# Antibody substitutions against a UPF0033 domain protein

The target was a UPF0033 domain-containing protein from Desulfuromonadia.

Target sequence: MSSSQCKTIDLRGQICPSTLLTALREVNSLKMELKTGDCSLLFLSDNRNSVTHISDAVGSMGYQVTVVKEEDYYRIVVCRQG

Starting antibody Fv, numbered sequentially along each chain: VH: QVQLQESGPGLVKPSETLSLTCTVSGFSDSNFLLHWVRQAPGKGLEWLGVIATSGPTFYNTPFTSRLTISVDTSKNQFSLKLSSVTAADTAVYYCARLGSDQDDHWGQGTLVTVSS VL: EIVLTQSPDFQSVTPKEKVTITCRASQSVRDFVHWYQQKPDQSPKLLIKHASTLESGIPSRFSGSGSGTDFTLTINSLEAEDAATYYCQQLFSLSATFGQGTKLEIK

Computed backbone of the complex, before any changes:
């Protein structure tokens, strides 16, 4: 459940399908590091539909997805299933 | 409305484990990030790690082998354990919700002294 | 990892003068830089969020600017109560990295 590395992808100002496609590409490019827990991904999004679609799709790939709402945007934390 | 308070022993012997609790009240959010930060006397702020209420943790690299952060949502409590302490771990320890919209969510801090 | 480097480490300043403190990030943090003021024996106090947004209740003599890697905190007319240590912090990542601090003293 823990990680010492984090990659941040800023998706604010973007909408689906661009946000979902970007998120899936990033998850796939870091598949090994995510599965081993060596790395986590943080997506920043200000679009609620993107948050839902990314969470659903990435969760279905077997990752733990945590959504944290901030004042004007969301943090979507992707890490290995614990 | 949101309040955080650190608690734990103020004195810890070298080589032992420092153990702190952060008690949180007034939160209505389902998921949030809680950070631990420390400050050695006369020194700057040093980030230790963060935990999401759902369990994932992220630690500052120098502490990955010694630090454990955990949460008990049934008690609204977050815990920090730092093993194999030395005098260099003497500091004021803070728990905090760090973010742009609720910056006043720092605990008061608790001094932990590592000494024989 | 993201490293924040502040400048200067220390400055002795005459009241009513303009003070500028800089913060440089080792990689882009967009606008996710926050500025804190800390007085002795107190918890840090947020002054500026998201590089340039003044926190409620903070005097307008404080301002912030920057984006990407270079950020500045400005105090336009320093008052005696502004003697403190100032920190920049990034929250672009899950790490809450702080700069090393800038101590301001009043002459």
């Amino acid at each position: 459940m823990s990680s010492s590395q984090c990659k941040t992808i800023d998706l604010r100002g973007q909408i689906c399908p661009s946000t979902l496609l970007t998120a899936l590409r990033e998850v796939n490019s870091l598949k090994m590091e995510l599965k081993t827990g060596d790395c986590s991904l943080l997506f920043l999004s200000d679009n609620r539909n993107s948050v839902t679609h990314i969470s659903d799709a990435v969760g279905s790939m077997g990752y733990q997805v945590t959504v944290v709402k901030e004042e004007d945007y969301y943090r979507i934390v992707v890490c290995r299933q614990g | 409305q949101v309040q955080l308070q650190e608690s734990g022993p103020g004195l810890v012997k070298p080589s032992e484990t420092l153990s702190l609790t952060c008690t949180v009240s007034g939160f209505s959010d389902s998921n949030f990030l809680l950070h631990w930060v420390r400050q050695a006397p006369g020194k700057g702020l040093e980030w230790l790690g963060v935990i999401a209420t759902s369990g994932p943790t992220f630690y500052n690299t120098p502490f990955t082998s010694r630090l454990t952060i955990s949460v008990d949502t049934s008690k609204n409590q977050f815990s920090l354990k730092l093993s194999s302490v030395t005098a260099a771990d003497t500091a004021v320890y803070y728990c905090a919700r760090l973010g742009s919209d609720q910056d006043d969510h720092w605990g008061q801090g608790t001094l932990v002294t590592v000494s024989s | 990892e993201i490293v924040l480097t502040q400048s200067p480490d220390f400055q002795s300043v005459t009241p009513k003068e303009k003070v500028t403190i800089t913060c440089r990030a080792s990689q882009s943090v967009r606008d996710f830089v926050h500025w804190y003021q800390q007085k002795p024996d107190q918890s840090p106090k947020l002054l500026i969020k998201h590089a340039s947004t003044l926190e409620s209740g903070i005097p307008s003599r404080f301002s912030g600017s920057g984006s990407g890697t270079d950020f500045t905190l400005t105090i336009n007319s320093l008052e005696a109560e502004d003697a403190a240590t100032y920190y920049c912090q990034q929250l672009f990542s899950l790490s809450a990295t702080f700069g090393q601090g800038t101590k301001l003293e009043i002459k």

All structures and binding outcomes here came from prediction, not measurement.

## Design 1

VH took N to G at position 31 and A to P at position 52, which was predicted to destabilize binding. VH N31 had rested against target T66 and hydrogen-bonded to the V67 backbone, whereas glycine only grazed that strand. Proline packed against target T66, apparently without compensating. The starting design remained the baseline.

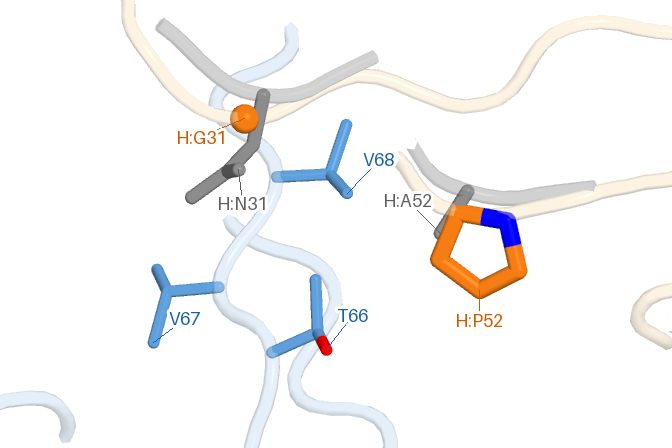
VH N to G at position 31 and A to P at position 52, with old side chains gray, new ones orange and target T66, V67 and V68 blue. Each close-up shows one of several predicted models, with close polar atoms joined by dashes; a bond that most other predictions lack is treated as absent in the text.

## Design 2

S to T at VH position 54, with R to G at VL position 30, seemed to hurt predicted binding. VH S54's hydrogen bond to target T66 disappeared, as did VL R30's salt bridge with target D10. The pose shifted, leaving threonine brushing target L21. Either loss could have been responsible.

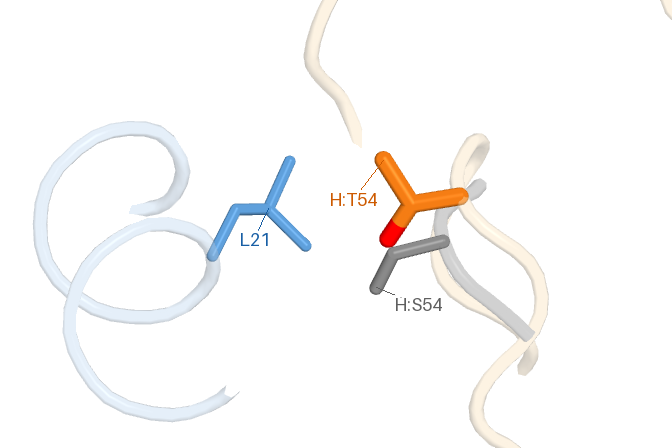
VH S to T at position 54 near target L21, with the old binder laid onto the new pose.

## Design 3

N to D at VH position 31, with L to D at VL position 91, was computed to be far worse than the baseline. VH N31 had bonded to target V67, and the VL L91 backbone to target R75. The variant had no reliable pose, so contacts could not explain its decline.

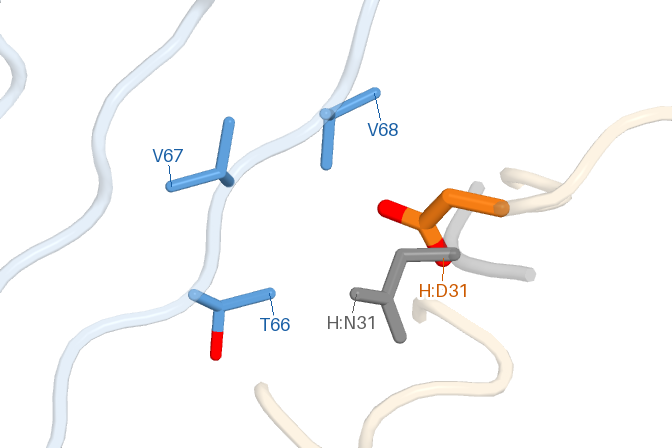
VH N to D at position 31, laid onto the earlier pose beside target T66, V67 and V68.

## Design 4

A to G at VH position 52, with L to V at VL position 94, was predicted to destabilize binding severely. VH A52 had only skimmed target T66, but VL L94 had nestled against target C6, L42 and V77. Shortening both may have weakened hydrophobic packing, though no dependable pose emerged to show it.

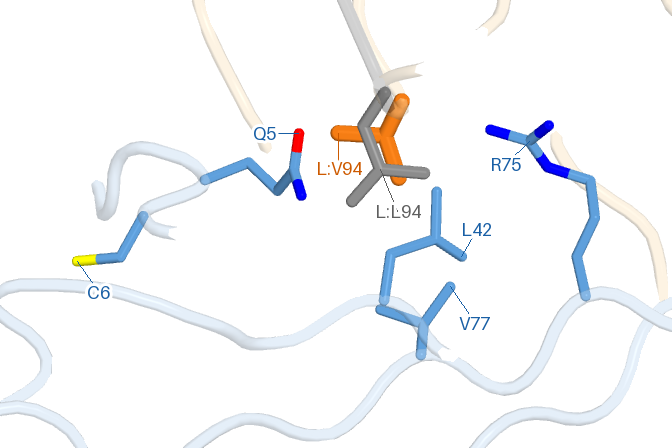
VL L to V at position 94, with target Q5, C6, L42, R75 and V77.

## Design 5

A to K at VH position 52, with F to P at VL position 32, seemed to hurt modelled binding badly. The antibody could not be placed with confidence. Proline removed a ring that had lain against target R12, L44 and Y73, while lysine may have been hard to accommodate near target T66.

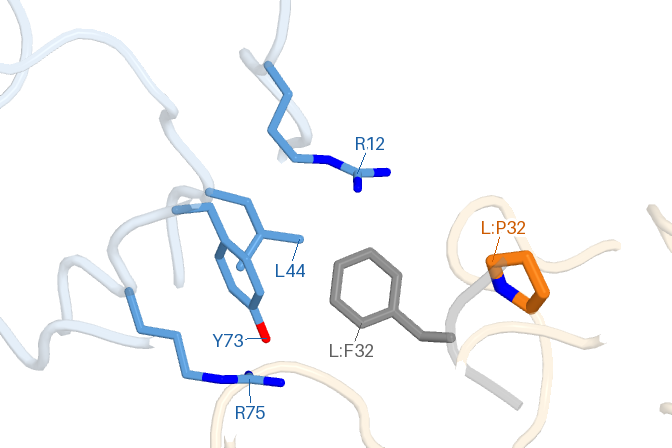
VL F to P at position 32, laid onto the earlier pose beside target R12, L44, Y73 and R75.

## Design 6

F to Y at VH position 32 was predicted to bind better and became the new baseline. Tyrosine added a hydroxyl, but both rings made only glancing contact with target V68, so the local contacts did not explain the gain.

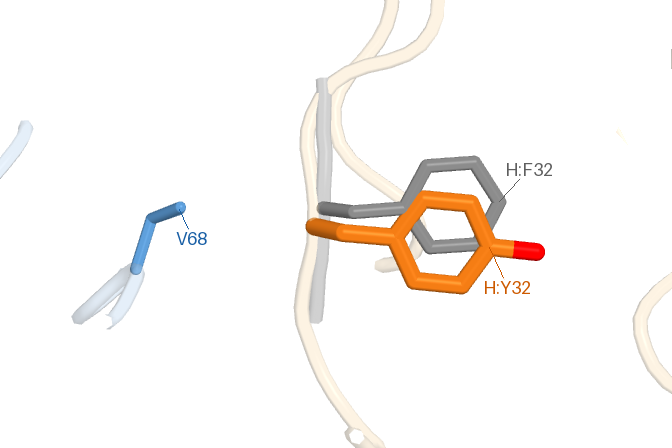
VH F to Y at position 32, beside target V68.

## Design 7

L to D at VL position 91, this time alone, was computed to be strongly destabilizing for binding. Leucine's backbone had bonded to target R75, and the variant gave no trustworthy pose. Aspartate can pair with arginine, but on this baseline the cost of stripping water from its charge may have dominated.

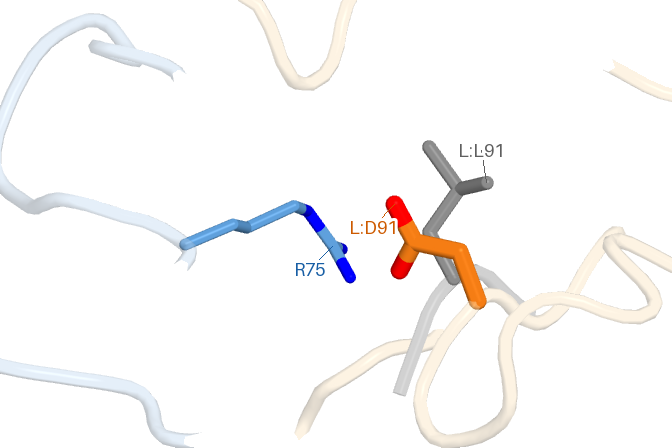
VL L to D at position 91, laid onto the earlier pose beside target R75.

## Design 8

N to L at VH position 31, with L to E at VL position 91, appeared to harm predicted binding greatly. In this baseline VH N31 only brushed target V67 and V68, while the VL L91 backbone held target R75. The acid was a plausible culprit, but two substitutions and an uncertain pose left that unresolved.

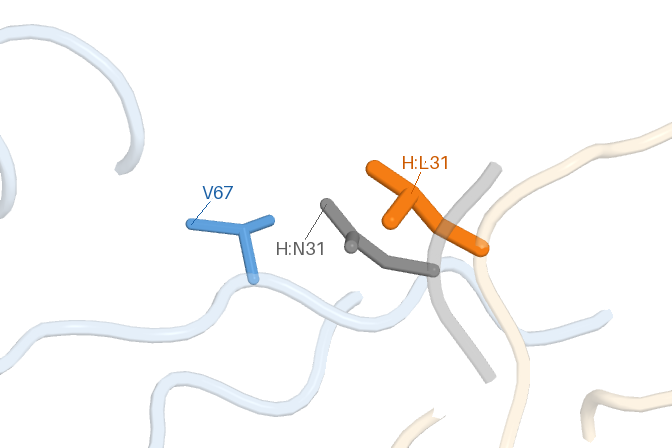
VH N to L at position 31, laid onto the earlier pose beside target V67.

## Design 9

P to Q at VH position 56 was modelled as far worse than the baseline. Glutamine kept proline's packing against target Q64 and C79 and added hydrogen bonds to T66 and the Q64 backbone. Elsewhere, VH D101 lost its packing with target E71, and VL L94 traded its hold on target Q5 for contact with C6. Proline's rigidity may have mattered more than extra bonds.

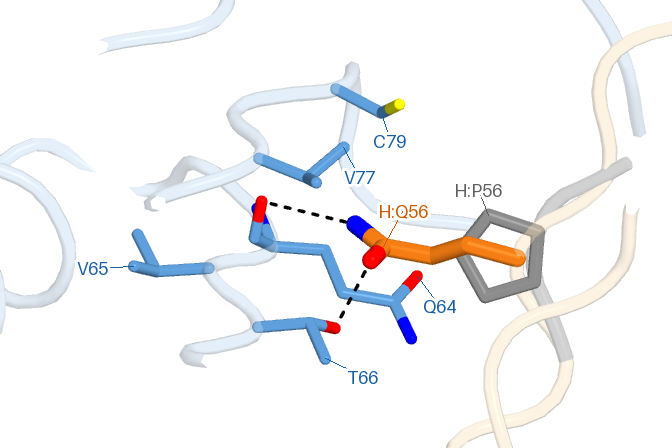
VH P to Q at position 56, with target Q64, V65, T66, V77 and C79.

## Design 10

D to G at VH position 101, with V to L at VL position 33, seemed to help predicted binding, and both were carried forward. VH D101 had pressed against target E71, acid against acid, so glycine may have relieved repulsion. Neither residue at VL position 33 made lasting target contact, though an indirect contribution remained possible.

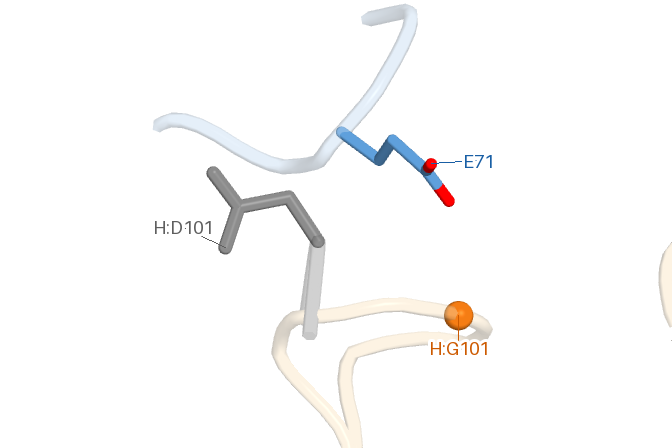
VH D to G at position 101 near target E71, with the old binder laid onto the new pose.

## Design 11

A to L at VH position 52, with L to D at VL position 91, was predicted to stabilize binding, and both joined the baseline. VH L52 packed against target T66 and V77, where alanine had hardly reached T66. VL D91 kept the backbone bond to target R75 and added a salt bridge. VH N31 also regained its bond to target V67, and VH F58 picked up target S4 and Q5.

The same aspartate had fared very poorly in designs 3 and 7, so its effect appeared to depend on context. The new leucine, or the substitutions from design 10, may have helped seat it.

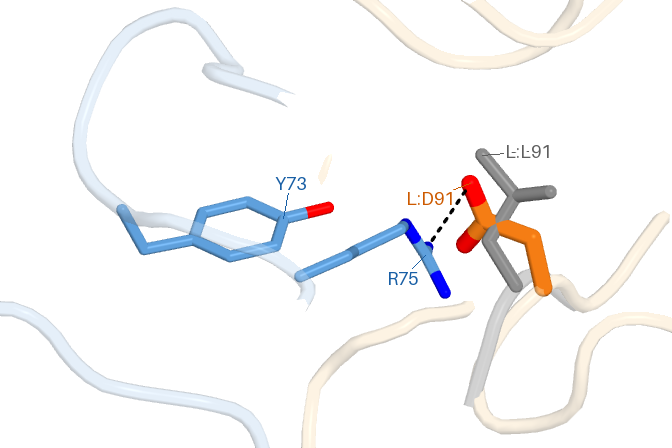
VL L to D at position 91, with target Y73 and R75.

## Design 12

Y to F at VH position 59 was computed to be about equivalent, and the baseline stayed. Both rings lay against target S2, suggesting that the hydroxyl contributed little.

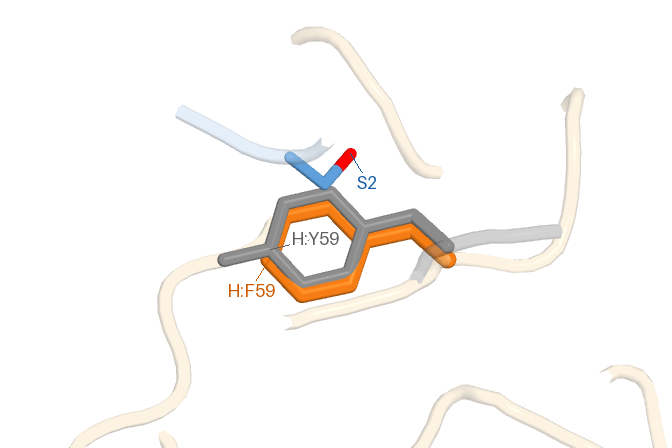
VH Y to F at position 59, beside target S2.

## Design 13

VH took N to W at position 31 and Q to K at position 102, a pair predicted to be roughly neutral for binding and not kept. Tryptophan preserved packing with target T66 but lost the V67 hydrogen bond. Lysine gave up glutamine's faint contact with target E71 and formed no salt bridge, despite its complementary charge.

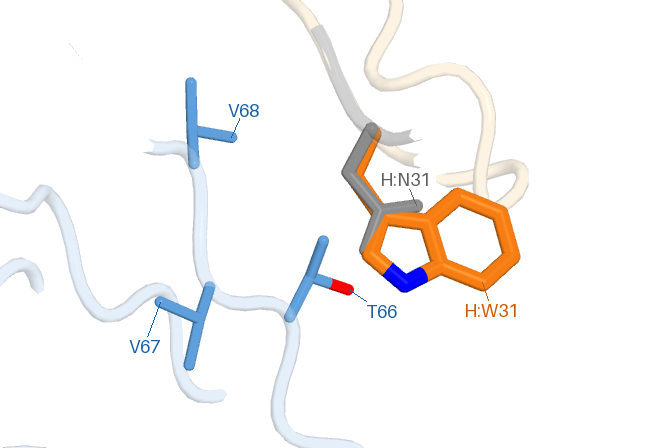
VH N to W at position 31, with target T66, V67 and V68.

## Design 14

S to T at VH position 54, with L to S at VL position 94, seemed to damage modelled binding heavily. VH S54 had hydrogen-bonded to target Q64 and T66, and VL L94 had covered target Q5, L42 and V77. No reliable pose remained. A small polar serine probably suited the L42 and V77 patch poorly, though threonine could have shared the blame.

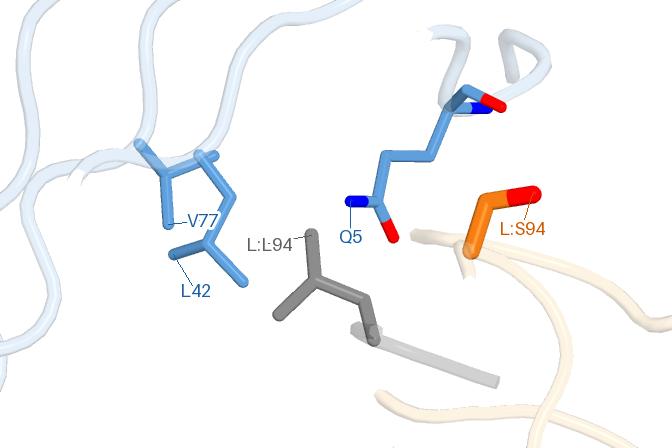
VL L to S at position 94, laid onto the earlier pose beside target Q5, L42 and V77.

## Design 15

VL took D to W at position 31 and S to N at position 93, and was predicted to bind worse than the baseline. VL D31's salt bridge with target R12 vanished, and tryptophan found no stable contact. VL position 93 stayed peripheral, making the lost bridge the likelier cause. A new bond from the VH S100 backbone to target E70 evidently did not compensate.

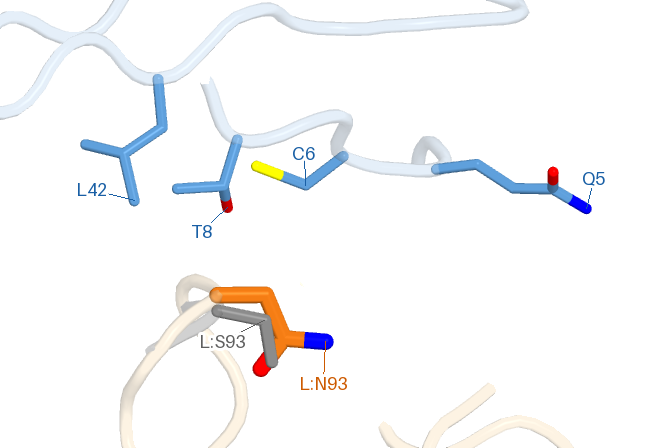
VL S to N at position 93, with target Q5, C6, T8 and L42.

## Design 16

S to R at VH position 100, with D to W at VL position 31, was computed to destabilize binding sharply. Serine had grazed target E70 and E71, and arginine bonded to E70 only through its own backbone. Tryptophan leaned against target R12 but could not replace the salt bridge. VH F58 also lost target S4 and Q5, and VL L94 its bond to Q5, suggesting a wider disturbance.

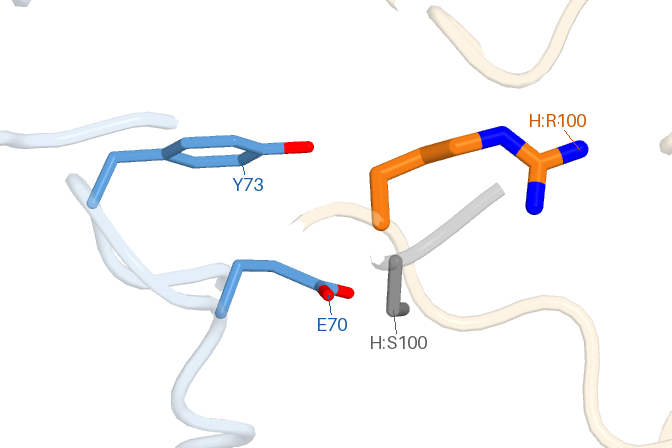
VH S to R at position 100, with target E70 and Y73.

## The final design

Design 11 was the best overall, with a confidently modelled interface and far better predicted binding than the start. It carried Y32, L52 and G101 in VH, and L33 and D91 in VL.

Final sequence: VH: QVQLQESGPGLVKPSETLSLTCTVSGFSDSNYLLHWVRQAPGKGLEWLGVILTSGPTFYNTPFTSRLTISVDTSKNQFSLKLSSVTAADTAVYYCARLGSGQDDHWGQGTLVTVSS VL: EIVLTQSPDFQSVTPKEKVTITCRASQSVRDFLHWYQQKPDQSPKLLIKHASTLESGIPSRFSGSGSGTDFTLTINSLEAEDAATYYCQQDFSLSATFGQGTKLEIK

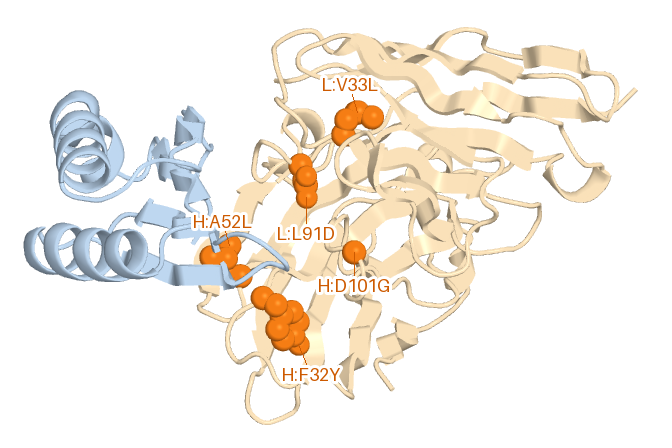
The final complex, with the target pale blue, the binder pale orange and side chains that differ from the start as orange spheres.

## What this target wanted

The predictions favored hydrophobic cover on the target's strands: leucine at VH 52 over T66 and V77, leucine at VL 94 over L42 and V77, and aromatic rings at VH 58, VL 32 and VL 92. Proline at VH 56 and a small hydrogen-bonding serine at VH 54 suited the stretch around target Q64 and T66.

They also favored complementary charges, with VL R30, D31, K49 and D91 meeting target D10, R12, E71 and R75 respectively. VL D91 was favorable only in a background containing VH L52, VH G101 and VL L33.

The predictions argued against glutamine at VH 56. Less directly, since these substitutions came in pairs, they discouraged shrinking VL L94, removing the VL F32 ring, breaking the salt bridges at VL 30 and 31, or leaving an acid at VH 101 beside target E71.